The target is a PAAR domain-containing protein from Pseudomonas: MEINTTLTERYTNEESAEFLSAQPPIAIYRLATQGSQTRNGGVIQQATTKMEITLSGGQIVRVAQVGDEVQYPDGSTAQIVTGSGQETGDMALVGSRLSNGDEIIDTPQGTVYFVHYEGIPMAEDFLPPVEG

The starting binder is a nanobody, numbered sequentially along its chain: QVQLVESGGGLVQAGGSLRLSCAASGFFVSLHPMAWYRQAPGKEREWVAAIEPYTGSTKYADSVKGRFTISRDNAKNTVYLQMNSLKPEDTAVYYCYVRMIDPYWGQGTQVTVSA

Predicted structure:
Amino acid sequence: MEINTTLTERYTNEESAEFLSAQPPIAIYRLATQGSQTRNGGVIQQATTKMEITLSGGQIVRVAQVGDEVQYPDGSTAQIVTGSGQETGDMALVGSRLSNGDEIIDTPQGTVYFVHYEGIPMAEDFLPPVEG
Amino acid sequence: QVQLVESGGGLVQAGGSLRLSCAASGFFVSLHPMAWYRQAPGKEREWVAAIEPYTGSTKYADSVKGRFTISRDNAKNTVYLQMNSLKPEDTAVYYCYVRMIDPYWGQGTQVTVSA
Repeated sequence: MEINTTLTERYTNEESAEFLSAQPPIAIYRLATQGSQTRNGGVIQQATTKMEITLSGGQIVRVAQVGDEVQYPDGSTAQIVTGSGQETGDMALVGSRLSNGDEIIDTPQGTVYFVHYEGIPMAEDFLPPVEG
Repeated sequence: QVQLVESGGGLVQAGGSLRLSCAASGFFVSLHPMAWYRQAPGKEREWVAAIEPYTGSTKYADSVKGRFTISRDNAKNTVYLQMNSLKPEDTAVYYCYVRMIDPYWGQGTQVTVSA
């Protein structure tokens, strides 16, 4: 995918170096995968993206996305309804909300994530508010 | 687990072109600020170009504007630096850089521009 560069900003080396070093992280959102868990005991059993992450033990899990199902011990399911936004493939995250009001709270991997840097806005459709 | 592997450096005559590649693993290139830096012998390391996460907005040092282009290919998880109209003063080791929680650097690739 090529990036449109028609709006090129002009910075000095000092300003650009200071910008990169001075933008502290204010939030981290780990990618949810097969095996990720929700607040109310759901688990992502199958994740439907083609993106894979190798866990520290060598196991490969797939990144989940909006629309993937969460399964509960009682046999019920819910769908993931918020994610990273369309331009990034609507990936599921720790913090993604489900159709039943549940929320993803943990994931089996810790090395692949989104970072919200101070002064760099996330996409407009990143983890949007969910109507009750 | 984060790894950045640069390639594409070499010897080129002034006025020529090279394309550097930075193949990344352990993270997705679209999710973090990435940049190219360079360091010539006897000089301090200097920023060359950057690409922002998500939107992909690009920024360039004044010395390279109009000649260099940073880009990324999300499917190949690779960032590029297209260098045109090369000058002897562009001679340097070029480094790929990513800022996550911590900064990570590639090993560097040598670019030599002969007069």

All structures and binding effects here are computed rather than measured.

## Design 1: Leu31Asp and Thr58Ser

Swapping in Leu31Asp and Thr58Ser is predicted to weaken binding. The binder's Leu31, in CDR1, rests against target Phe114, while its Thr58 has no steady contact. The variant cannot be placed confidently. A charge beside an aromatic ring may be the problem, though the replacements are not separated. Neither is kept.

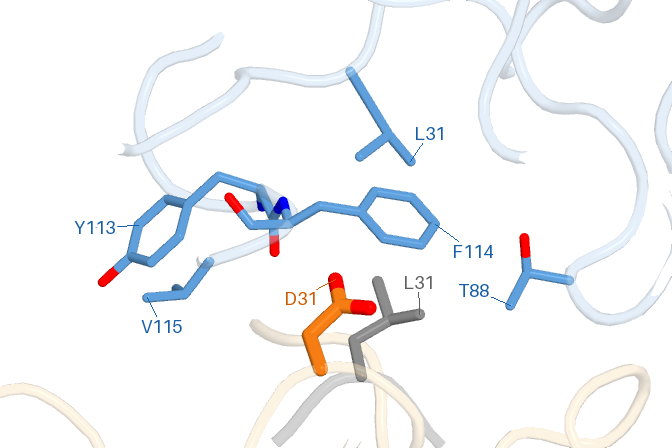
Leu31Asp near target Tyr113, Phe114 and Val115, with the old side chain gray, the new one orange and target residues blue. The close-ups each come from a single predicted structure, whose polar contacts are dashed; a bond that most other predictions lack is treated as absent in the text.

## Design 2: Leu31Phe

Compared with the working design, still the starting sequence, Leu31Phe shows about the same predicted affinity. The ring keeps target Phe114 and adds target Met91 as the pose shifts. This spot seems to accept either nonpolar side chain without rewarding extra bulk. Leucine stays.

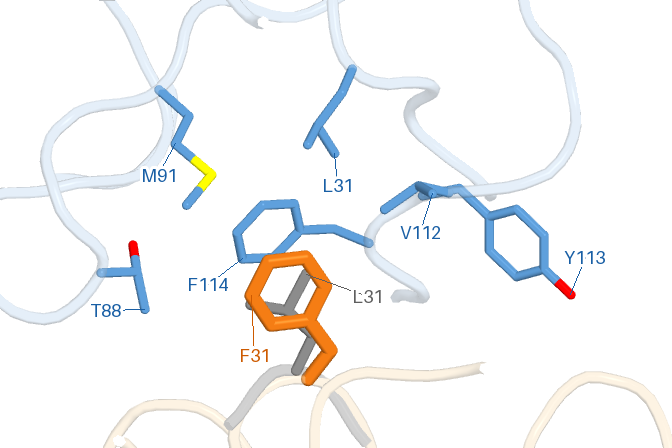
Leu31Phe near target Met91 and Phe114.

## Design 3: Gly26Ala and Pro33Trp

Evaluated together, Gly26Ala and Pro33Trp help predicted binding. In CDR1, Gly26 only grazes the target, whereas Ala26 makes a backbone hydrogen bond to target Thr111. Pro33 touches only target Tyr117, but tryptophan also spans Phe19, Leu20 and Ile120, a hydrophobic patch suited to its broad ring. The pose shifts, bringing binder Trp47, Lys59 and Tyr97 against the target's helix at Ala17, Phe19 and Leu20, respectively. Both replacements enter the working design.

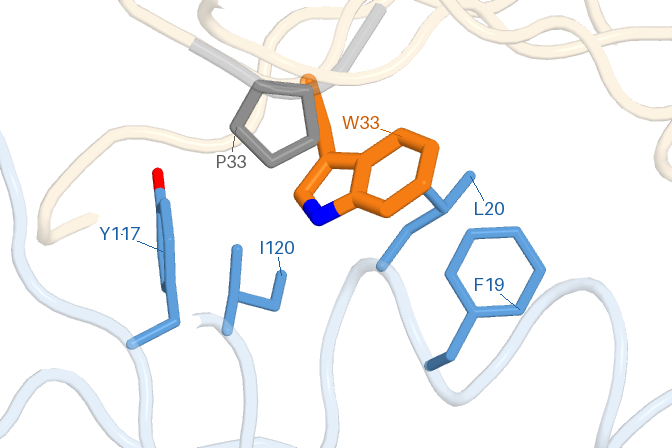
Pro33Trp with target Phe19, Leu20, Tyr117 and Ile120.

## Design 4: Phe28Ile and Tyr97Arg

The Phe28Ile and Tyr97Arg replacements compromise predicted affinity. Binder Phe28 lies against the target's Leu31, Met51, Val63 and Val112; isoleucine retains only Met51 and Val112. In CDR3, position 97 trades packing on target Leu20 for a salt bridge with target Glu14, and the pose shifts. The new charge pair apparently cannot offset the lost packing, and both replacements are dropped.

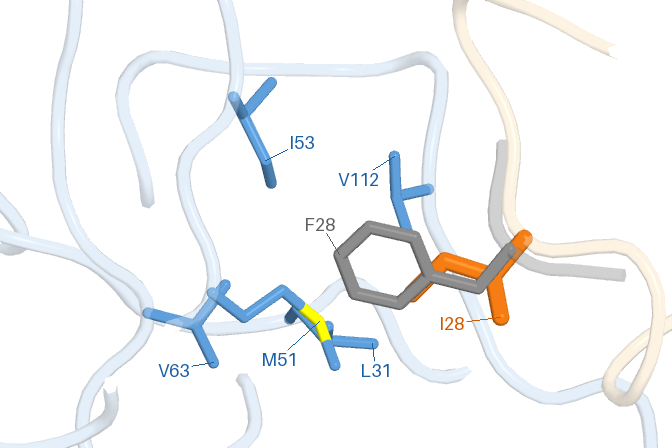
Phe28Ile with target Leu31, Met51, Val63 and Val112.

## Design 5: Met100Arg

Swapping in Met100Arg should make a stronger binder, by prediction. Methionine at this CDR3 position lies against target Tyr113. Arginine preserves that packing, hydrogen-bonds to the backbone of target Thr111, and bonds through its own backbone to target Tyr117. A long chain with a polar tip seems to serve both needs. Binder Arg99 also gains a bond to the backbone of target Gln23, although Ala26 loses its bond and Ile101 leaves target Tyr113. Arg100 joins the working design.

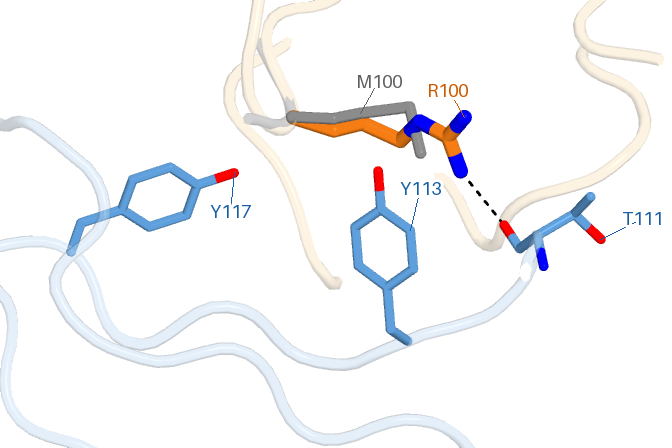
Met100Arg with target Thr111, Tyr113 and Tyr117.

## Design 6: Phe27Tyr and Tyr97Asn

Relative to the working design, the binder carrying Phe27Tyr and Tyr97Asn shows a large predicted loss of affinity. Its original Phe27 merely brushes target Thr111, while Tyr97 covers target Leu20. No reliable pose emerges, so the cause is uncertain, although small, polar asparagine is a poor partner for leucine. Neither replacement is kept.

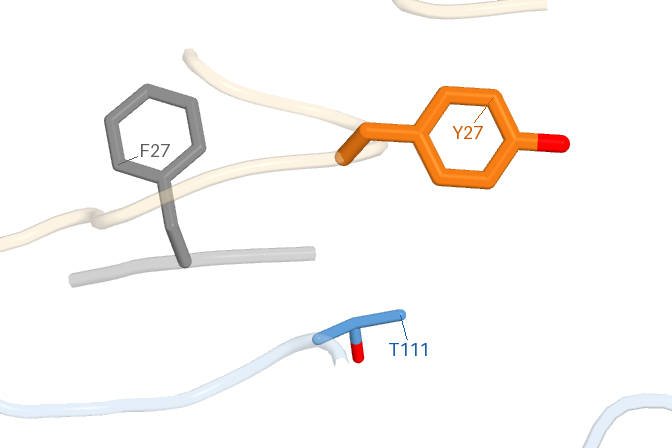
Phe27Tyr near target Thr111, with the variant laid onto the earlier design's pose.

## Design 7: Phe28Thr and Tyr97Asp

Phe28Thr and Tyr97Asp, evaluated as a pair, badly hurt modelled binding. Threonine gives up the binder's grip on target Leu31, Met51 and Met91 and scarcely reaches Val112. Aspartate abandons target Leu20 for a hydrogen bond to target Tyr11, and in the shifted pose binder Trp33 and Tyr37 also leave Leu20. Uncovering two hydrophobic patches probably outweighs the new contacts. The pair is discarded.

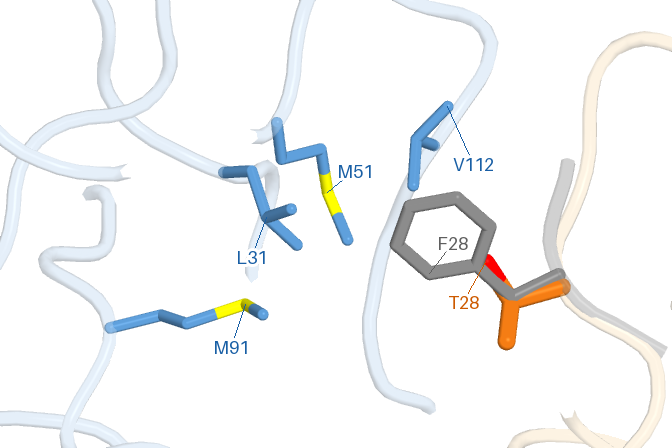
Phe28Thr with target Leu31, Met51, Met91 and Val112.

## Design 8: Ala35Val and Arg100Tyr

The Ala35Val and Arg100Tyr replacements sharply compromise predicted affinity. Binder position 35 has no steady target contact before or after. Tyr100 still meets target Tyr113, but loses arginine's bonds to Thr111 and Tyr117 and makes a backbone bond to target Tyr11 instead. The pose shifts, and binder His32 and Arg99 lose hydrogen bonds too. The working design is unchanged.

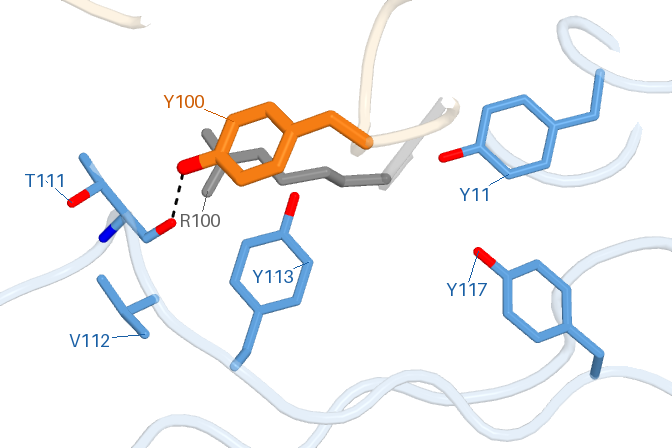
Arg100Tyr with target Tyr11, Thr111, Tyr113 and Tyr117.

## Design 9: Trp33Leu and Tyr54Met

Swapping in Trp33Leu and Tyr54Met is expected to leave a weaker binder. Leu33 keeps target Phe19 and Tyr117, adding a backbone bond to the latter, but misses Leu20 and Ile120. In CDR2, Met54 retains target Phe114 and Met122 and adds Thr88, yet lacks the hydroxyl with which tyrosine bonds to the backbone of target Val115. Either loss could matter in this shifted pose, and both aromatic residues stay.

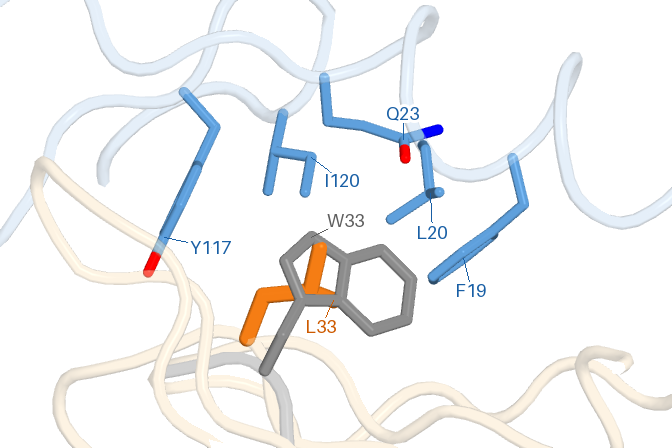
Trp33Leu with target Phe19, Leu20, Tyr117 and Ile120.

## Design 10: Arg100Tyr

Compared with the working design, Arg100Tyr alone shows a steep fall in predicted affinity. No confident pose is found, so this replacement is enough to do harm without Ala35Val. A rigid ring presumably cannot reproduce arginine's reach past target Tyr113 to the Thr111 backbone. Arginine stays.

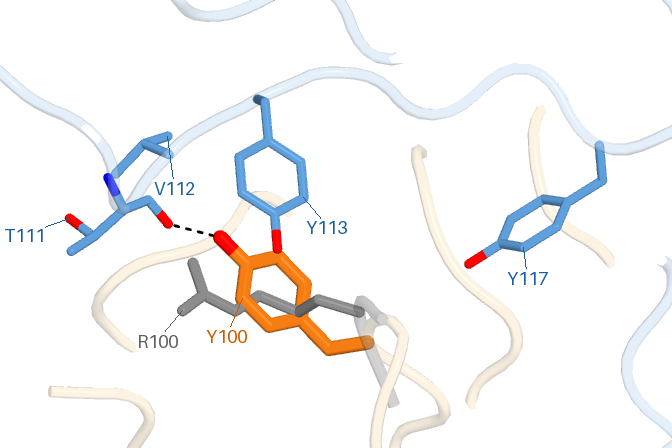
Arg100Tyr near target Thr111, Tyr113 and Tyr117.

## Design 11: Arg99Asn and Arg100Phe

In the computed evaluation, Arg99Asn with Arg100Phe hurts binding severely. Binder Arg99 ordinarily bonds to the backbones of target Leu20 and Gln23, and both packs against and hydrogen-bonds to target Tyr117. The variant has no dependable pose. Asparagine may be too short, and phenylalanine has no polar tip for target Thr111, but their effects cannot be separated. Neither is adopted.

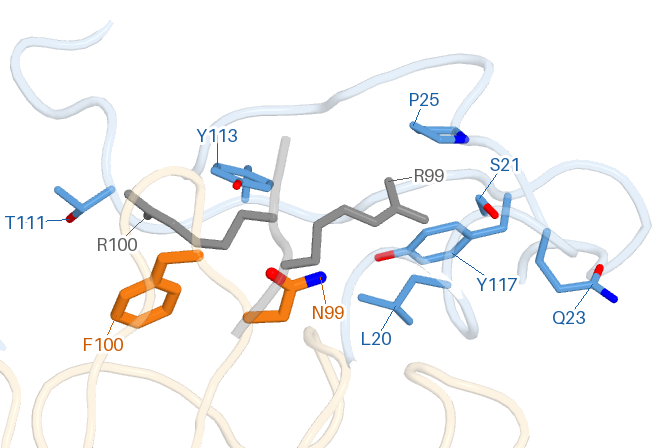
Arg99Asn and Arg100Phe near target Leu20, Gln23, Thr111, Tyr113 and Tyr117.

## Design 12: Phe27Ile and Ala35Gly

The Phe27Ile and Ala35Gly replacements greatly reduce predicted affinity. Their own contacts do not explain this: binder position 27 loses only a faint touch on target Thr111, and position 35 has no steady contact either way. The pose shifts, taking binder Phe28 off target Met91 and Trp33 off target Leu20. The original residues may support the shape of CDR1, and both are retained.

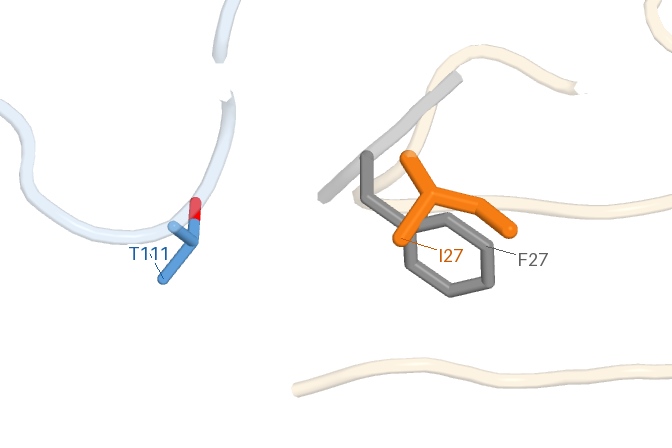
Phe27Ile near target Thr111.

## Design 13: His32Phe and Arg99Asn

Swapping in His32Phe and Arg99Asn is predicted to leave a much weaker binder. In CDR1, His32 lies against target Tyr113 and hydrogen-bonds to its backbone and to target Tyr117. Phenylalanine lacks histidine's ring nitrogens, and Asn99 again shortens a side chain that reaches the target backbone. With no confident pose, these remain possible explanations only. Both replacements are dropped.

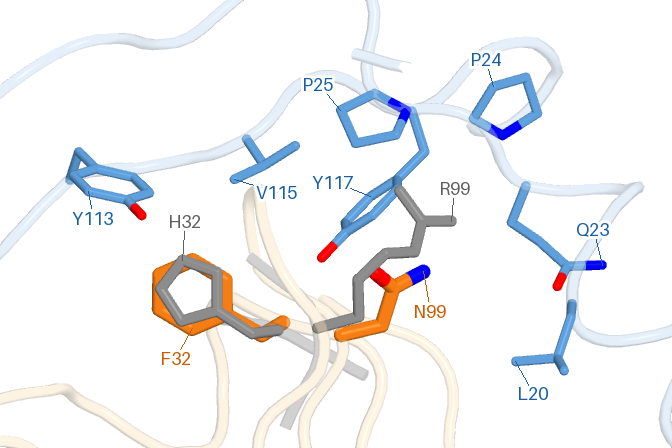
Arg99Asn and His32Phe near target Leu20, Gln23, Tyr113 and Tyr117.

## Design 14: Thr55Ser and Arg99Lys

Against the working design, the binder carrying Thr55Ser and Arg99Lys shows a gain in predicted affinity. Position 55, in CDR2, has no steady target contact with either residue. Lysine, long and positive like arginine, keeps the bonds to the target's Leu20 backbone and Tyr117, but loses the Gln23 bond and the packing on Tyr117. The contacts do not explain the gain, and neither replacement can take sole credit. Both enter the working design.

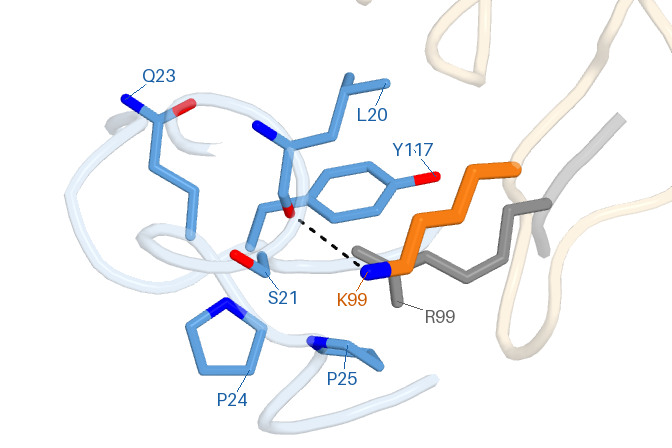
Arg99Lys with target Leu20, Gln23 and Tyr117.

## Design 15: Glu52Ser and Arg100Gln

Evaluated together, Glu52Ser and Arg100Gln do major harm to predicted binding. Serine loses the contact that binder Glu52 makes with target Ile120, and neighboring Pro53 loses it too. Gln100 packs against and hydrogen-bonds to target Tyr113, but gives up the Thr111 and Tyr117 bonds, while binder Lys99 loses its bond to target Leu20. Both new side chains may simply be too short. Neither is kept.

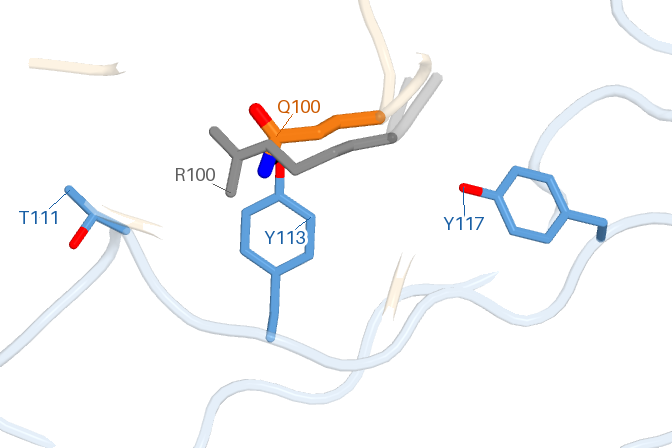
Arg100Gln with target Thr111, Tyr113 and Tyr117.

## Design 16: Trp33Pro

The Trp33Pro replacement, a return to the starting residue, compromises predicted affinity. Proline touches only target Tyr117, leaving Phe19, Leu20 and Ile120. Binder Trp47, Glu52 and Lys99 also lose contacts with those same residues. This single change shows that tryptophan contributes in its own right, probably by covering the patch and steadying its neighbors. It stays.

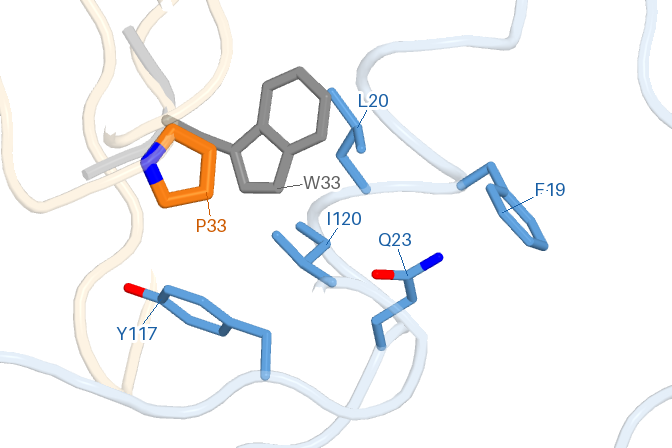
Trp33Pro with target Phe19, Leu20, Tyr117 and Ile120.

## What the target favors

Design 14 is the best overall, with a confidently modelled interface and far better predicted binding than the start. It carries Gly26Ala, Pro33Trp, Thr55Ser, Arg99Lys and Met100Arg: QVQLVESGGGLVQAGGSLRLSCAASAFFVSLHWMAWYRQAPGKEREWVAAIEPYSGSTKYADSVKGRFTISRDNAKNTVYLQMNSLKPEDTAVYYCYVKRIDPYWGQGTQVTVSA

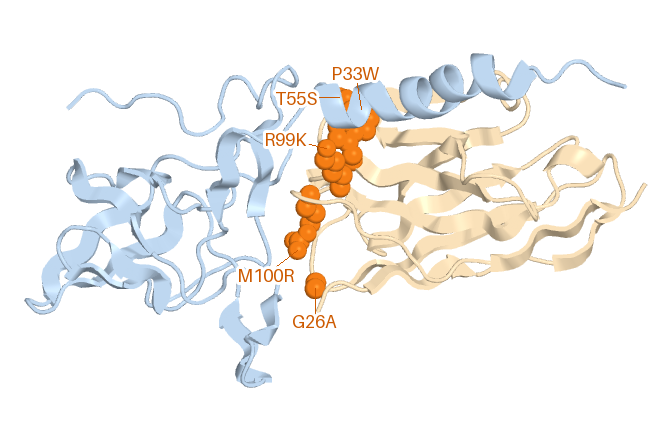
The final complex, with the target pale blue, the binder pale orange and side chains that differ from the start as orange spheres.

The predictions favor broad aromatic cover of the target's hydrophobic patches. Binder Trp33 spans target Phe19, Leu20, Tyr117 and Ile120, with Tyr97 also on Leu20. Binder Phe28 covers target Leu31, Met51, Met91 and Val112, and Tyr54 lies on target Phe114 and Met122. Binder position 31 accepts leucine or phenylalanine.

They also favor hydrogen-bond donors that reach the target backbone: arginine at binder position 100 for Thr111, and lysine or arginine at 99 for Leu20. Binder His32 combines packing on target Tyr113 with a bond to Tyr117.

The clearest things to avoid are proline at binder position 33 and tyrosine at 100. Paired replacements also caution against smaller side chains at 28, 52 or 99, charged or small polar ones at 97, and treating 27 and 35 as free to change because they make little contact.